The target is a DUF4840 domain-containing protein from Cytophagales.

Target sequence: MKNRFFASMLSAMFIVGLMASCDLFDKADDISFSTEFDKSLTVDNAGKGSYSDQITLDATTDPEVAKYKEKIQNITLNEVTYKVSNYVGPDAATFTGDILFGTNGNLGSVSISAINLSDASTSGDEMELDLSQDEINAVAAQLKDDKSVLVTMAGEFSDGPVSFVVTVKINAKITADAL

Starting minibinder sequence: DEEKEKIERFLKELEKFAEGNEEVREIYEKLKGDKKLQKNYQGAVAYFIVMVKRKLSEEEAEEVLEEIDEFEKELNQ

The predicted pose of the binder on its target:
């Protein structure tokens, strides 16, 4: 029993390129490319306490994804991150809650424990959303099927009012049928 | 509107769980009393799910979340 057809094709394509490319096999060729797409959630003057809002992260905002969207064969997630920017509010305010992927987090979720919003915004660091491998695969499948995924931030602010931007970003490798 | 009706049906479903669990009751009362959490149906449900997972034991949370999943299957038919 030998099931070998989900292997990465990127290395094989480079080997062909070194041998003076030829279109003799163009009907069987797949194209692979890396993409980065993101979406921002704006928190505008939110009070202390309960918060819930959501965005749709759409891979077709990348022109190459949009070009090949009906021919996508595989998506591999390299990185899923978020960052905080443009913070205005109390210096000590924190957010505690989850970032959910898919309807009601059916694809996965990541817990955030009391992140300091001012510090996060000042640093500008992209922070990894540590999804399990099963959750990463579920998000990839959703992106392959529908080209977008619902992302929800829900939880509580320790103080307010707060204003800031959360940007959720996915870096992915996409394999598509060029034919 | 349709979003408000879905939220009202969701809150009515939660009232049943709140009778049997003090932590669920606290979350339910917060959600019921805060109109900003009721801006749209999915946001209200997401808030409830997050708080259930954080406040209840893993066993209790799984039980409550299974019931919410069944409710949503019926709602979306």
């Amino acid at each position: 029993m030998k099931n070998r057809f989900f292997a990465s094709m990127l290395s094989a394509m480079f080997i062909v390129g070194l041998m003076a490319s030829c279109d003799l096999f163009d009907k069987a060729d797949d194209i692979s490319f890396s993409t980065e797409f993101d979406k921002s959630l704006t928190v505008d003057n939110a009070g202390k306490g309960s918060y819930s809002d959501q965005i749709t992260l759409d891979a077709t905002t990348d022109p190459e994804v949009a070009k090949y969207k009906e021919k996508i064969q595989n998506i591999t997630l390299n990185e899923v991150t978020y960052k905080v920017s443009n913070y205005v509010g109390p210096d000590a305010a924190t957010f505690t809650g989850d970032i959910l992927f898919g309807t009601n987090g059916n694809l996965g979720s990541v817990s955030i424990s009391a992140i300091n919003l001012s510090d996060a915004s000042t640093s500008g660091d992209e922070m990894e959303l540590d999804l399990s491998q099963d959750e990463i695969n579920a998000v990839a499948a959703q992106l392959k099927d529908d080209k977008s995924v619902l992302v929800t931030m829900a939880g509580e602010f320790s103080d307010g009012p707060v204003s800031f931007v959360v940007t959720v970003k996915i870096n992915a490798k996409i394999t598509a049928d060029a034919l | 509107d349709e979003e408000k009706e879905k939220i009202e049906r969701f809150l009515k479903e939660l009232e049943k769980f709140a009778e049997g669990n003090e932590e669920v009751r606290e979350i339910y009362e917060k959600l019921k009393g805060d109109k900003k959490l009721q801006k749209n149906y999915q946001g209200a449900v997401a808030y409830f799910i997050v708080m259930v997972k954080r406040k209840l034991s893993e066993e209790e949370a799984e039980e409550v979340l299974e019931e919410i999943d069944e409710f949503e299957k019926e709602l979306n038919q």

All structures and binding outcomes here are computed predictions, and none was tested by experiment.

The first variant, F17L/E58K, changed binder residues in helices 1 and 5, neither of which kept up any contact with the target. Predicted binding was improved, and this became the parent sequence. L17 and K58 also stayed off the interface, so contacts do not explain the gain.

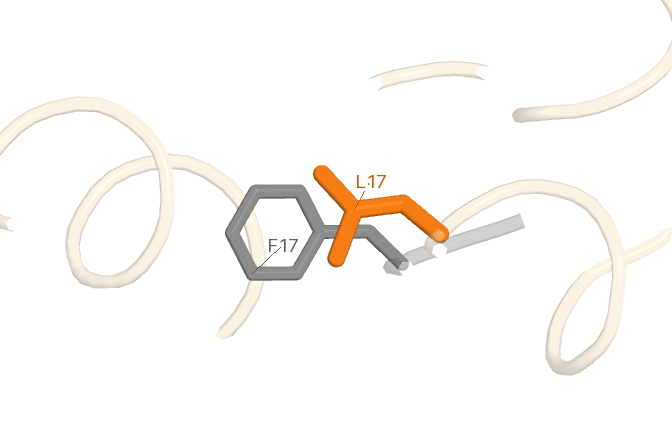
F17L, with no target residue near enough to draw; close-ups show the old side chain in gray, the new in orange and target residues in blue. Dashes in these pictures mark polar contacts in a single prediction; a bond that most other predictions lack is treated as absent in the text.

Y47T/R54S altered helix 4. Y47 had hydrogen-bonded to the target's S50 and E156 and rested against S50. R54 had lain against target T96 and G97, hydrogen-bonded to the backbone of G97 and I112, and formed a salt bridge with D98. Predicted binding was greatly reduced, and the parent was kept. The variant could not be placed reliably on the target, probably because such short side chains could not span the distances that tyrosine and arginine had.

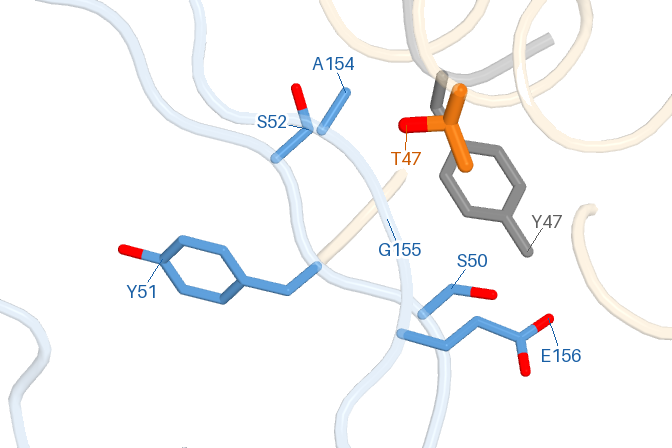
Y47T beside target S50, Y51, S52, A154, G155 and E156.

K36E/A44M reversed the charge of a helix 3 lysine that grazed the target's N45 and enlarged a helix 4 alanine with no lasting target contact. The pair improved predicted binding and was carried forward. Neither E36 nor M44 engaged the target steadily, so any benefit may have been indirect.

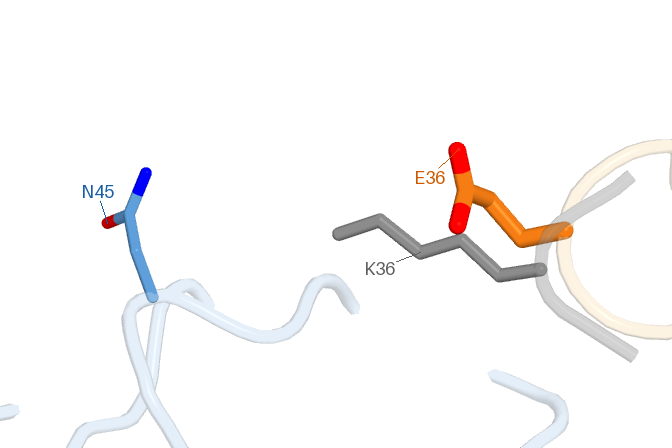
K36E with target N45.

V45H/Y47Q replaced two helix 4 residues. V45 had only brushed target N104, while Y47 had hydrogen-bonded to target S50 and E156 and packed against S50 and G155. Predicted binding was sharply reduced. H45 leaned on N104 and hydrogen-bonded to it, and Q47 lay against G155, bonding to the backbone there and at target Y51. Binder D34 gained a hydrogen bond to S50 and binder I49 reached target L100, but binder M51 left E156. The new contacts apparently could not make up for the tyrosine's ring and its particular bonds.

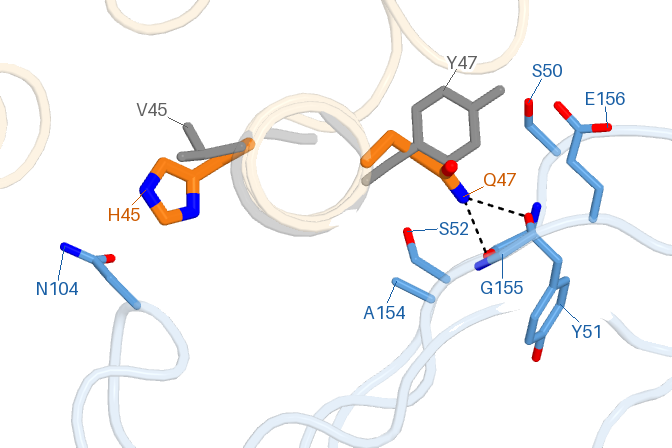
Y47Q and V45H with target S50, Y51, S52, N104, A154, G155 and E156.

I7V/L14V shortened two hydrophobic side chains in helix 1, both without a stable target contact. With improved predicted binding, this variant became the parent sequence. The valines made no regular contact either. They may have adjusted the binder's own packing, but the interface offered no explanation.

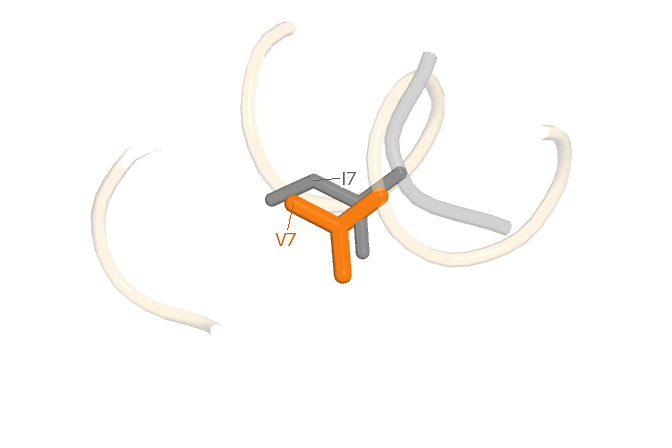
I7V, with no target residue close enough to be drawn.

Y47N/R54T removed the tyrosine that bridged target S50 and E156, along with the arginine, which in this parent only rested against target T96. A large reduction in predicted binding followed. N47 hydrogen-bonded to the backbone of target Y51 and G155, and T54 had no consistent partner. Binder G43 lost its backbone hydrogen bond to target S52, and binder M51 again left E156. The smaller residues may have changed how helix 4 sat on the target.

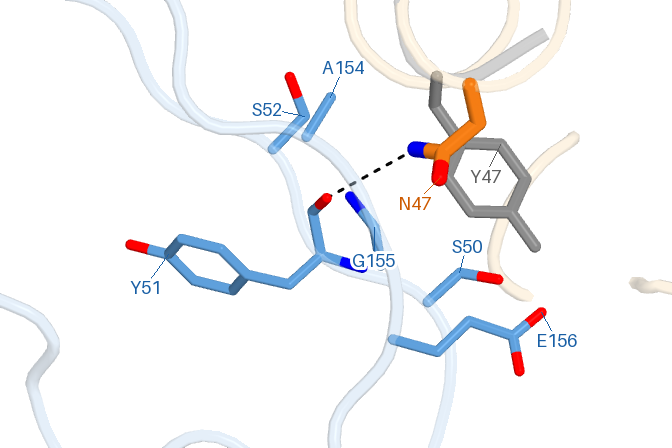
Y47N among target S50, Y51, S52, A154, G155 and E156.

I49N/E72N changed two binder residues that met N104, in a target loop. I49 had packed against it from helix 4, and E72 had hydrogen-bonded to it from helix 5. Predicted binding was reduced. Both asparagines merely skimmed N104, and binder Y47 lost its hydrogen bond to target S50 while binder D34 gained one. Holding this loop seemed to need isoleucine's nonpolar bulk, glutamate's reach, or both.

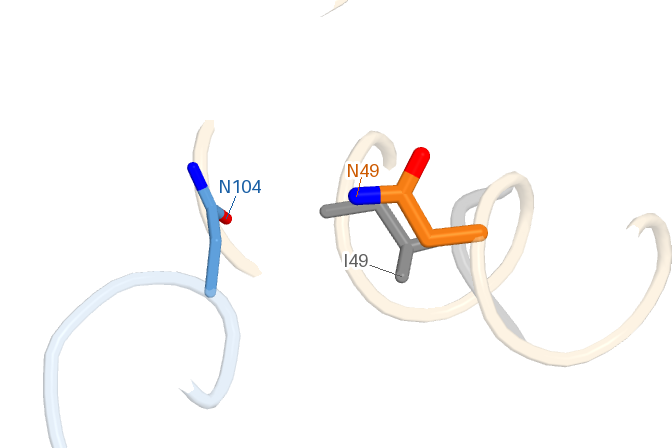
I49N next to target N104.

L37V/I49N paired the same replacement of the isoleucine on target N104 with a shorter residue in helix 3, where L37 had lightly touched target S50, Y51 and S52. This time predicted binding was heavily reduced. V37 packed against S50 and binder D34 bonded to it, while N49 again hardly met N104. The steeper loss than with I49N/E72N hinted that valine suited position 37 poorly, although neither mutation was tested alone.

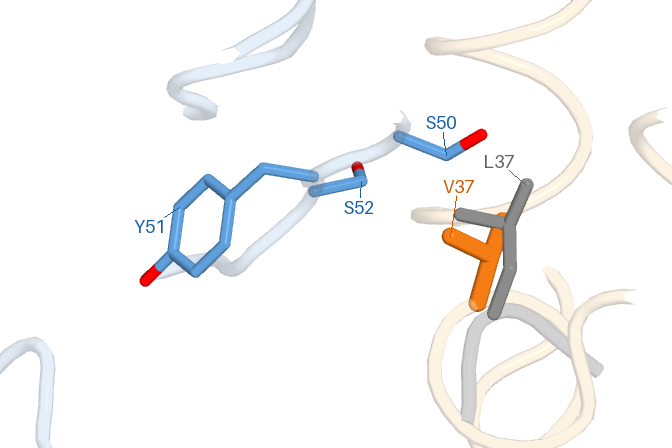
L37V with target S50, Y51 and S52.

L37F/R54N enlarged the leucine at the edge of target S50, Y51 and S52 and shortened the arginine lying on target T96. Predicted binding was reduced by a wide margin. F37 settled against all three strand residues, whereas N54 only grazed target G97, D98 and S111. Losing arginine's length may have outweighed the added packing, or the ring itself may have been a poor fit.

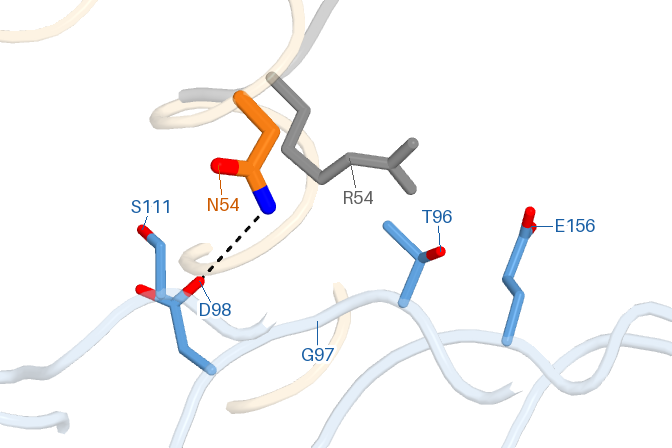
R54N with target T96, G97, D98, S111 and E156.

Y47S/I49S put serines in place of the tyrosine on target S50, G155 and E156 and the isoleucine on target N104. The result was greatly reduced predicted binding, and no dependable binding arrangement emerged. Serine can hydrogen-bond, but it probably left too little surface on helix 4 to fit against either patch.

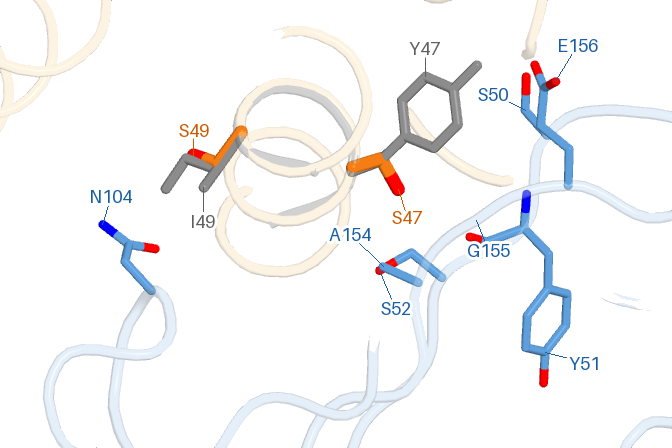
Y47S and I49S, overlaid on the parent's pose, with target S50, Y51, S52, N104, A154, G155 and E156.

V45S/Y47T exchanged the valine that brushed target N104 and the tyrosine bonded to target S50 and E156. Predicted binding was again sharply reduced, with the binder's placement left uncertain. Y47T had now given this result alongside two different mutations, which made it the likelier cause: threonine has a hydroxyl but holds it close to the backbone.

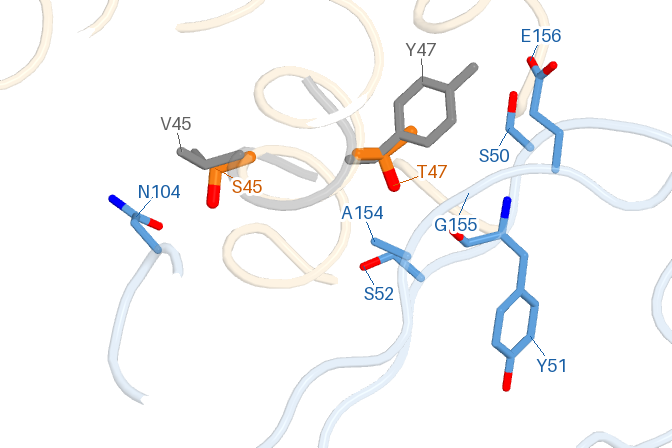
Y47T and V45S, superimposed on the parent's pose, with target S50, Y51, S52, N104, A154, G155 and E156.

Y47L/E72N offered a nonpolar residue where tyrosine had bonded to target S50 and E156, and replaced the glutamate bonded to target N104. The pair strongly reduced predicted binding. L47 packed against target S50, A154 and G155 without hydrogen bonds, and N72 scarcely reached N104. Binder V45 moved against N104, but binder V50 came off target L100 and binder M51 off E156. Hydrophobic contact alone seemed insufficient at position 47, though E72N may have shared the cost.

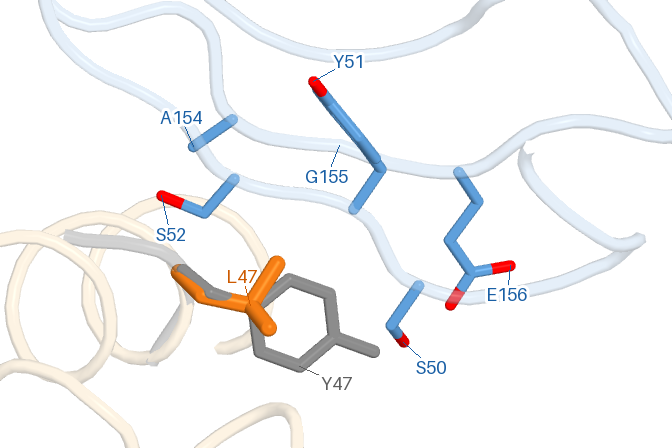
L47 in place of Y47, with target S50, Y51, S52, A154, G155 and E156.

L37R/I49L placed a charge at the position skirting target S50, Y51 and S52, and swapped the isoleucine on target N104 for its isomer. Predicted binding was much reduced, and the model gave no trustworthy complex. Arginine may have been hard to accommodate beside an uncharged stretch of strand, or leucine's different branching may have mattered.

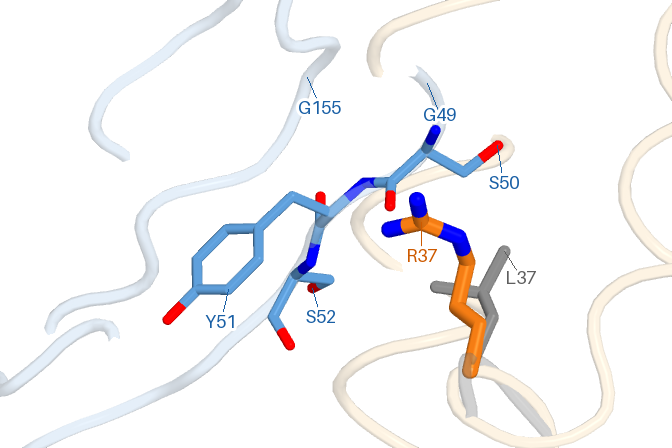
L37R, laid onto the parent's pose, with target G49, S50, Y51, S52 and G155.

A46F/I49H introduced rings at two helix 4 positions. A46 had sat in light contact with target S52, N104, T152 and A154, and I49 had pressed on N104. Predicted binding was severely reduced, and no reliable pose was found. With target residues already close around the alanine, phenylalanine probably lacked room, and histidine may have added to the mismatch.

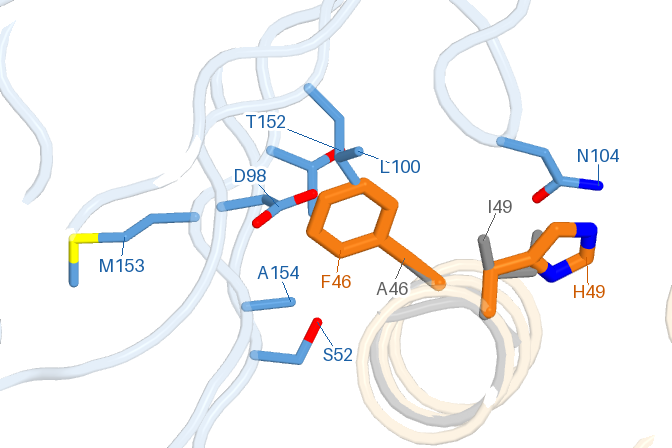
A46F and I49H, overlaid on the parent's pose, with target S52, D98, L100, N104, T152, M153 and A154.

Q42L/G43Y changed adjacent helix 4 residues. Q42 had glanced off target Q54, T103 and N104, and G43 had made a backbone hydrogen bond to target S52. Here predicted binding was greatly reduced, leaving the binder without a well-defined position. Glycine lets a helix approach a strand closely, and tyrosine would plausibly block that approach, although Q42L could also have contributed.

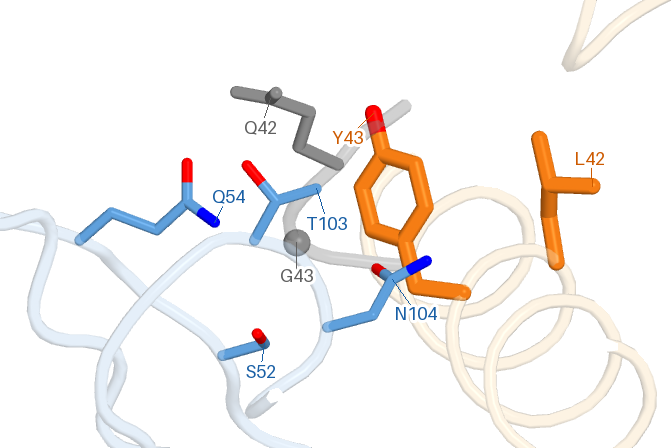
Q42L and G43Y, superimposed on the parent's pose, with target S52, Q54, T103 and N104.

The best design overall combined F17L/E58K, K36E/A44M and I7V/L14V. Its predicted binding was greatly improved over the start, and its interface was modelled with confidence.

Final sequence: DEEKEKVERFLKEVEKLAEGNEEVREIYEKLKGDKELQKNYQGMVAYFIVMVKRKLSKEEAEEVLEEIDEFEKELNQ

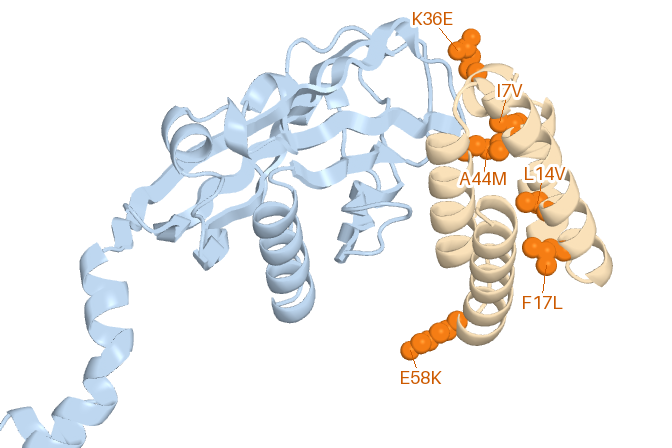
The final complex, with the target in pale blue, the binder in pale orange and side chains that differ from the start as orange spheres.

The predictions favor a binder that lays helix 4 across the target's strands and neighboring loops. Position 47 appears to need tyrosine, whose ring packs against target S50 and G155 while it hydrogen-bonds to S50 and E156. Glycine at 43 allows a backbone bond to target S52, and a small residue suits 46. Nonpolar side chains supply the packing, with I49 on target N104, V50 on G97, D98, L100 and A154, and M51 on E156. Long, charged residues complete the interface: R54 rests on target T96, E72 bonds to N104, and K30 in helix 2 forms a salt bridge with E156. Positions 30, 50 and 51 were never varied, and all mutations came in pairs, so individual preferences remain inferences.

The predictions argue against shortening Y47 or R54, replacing I49 or L37, and adding bulk at 43 or 46. New contacts did not rescue variants that gave up established ones. Every predicted gain came from positions with little or no target contact, so the favored course is to preserve the binding face and refine the helices around it.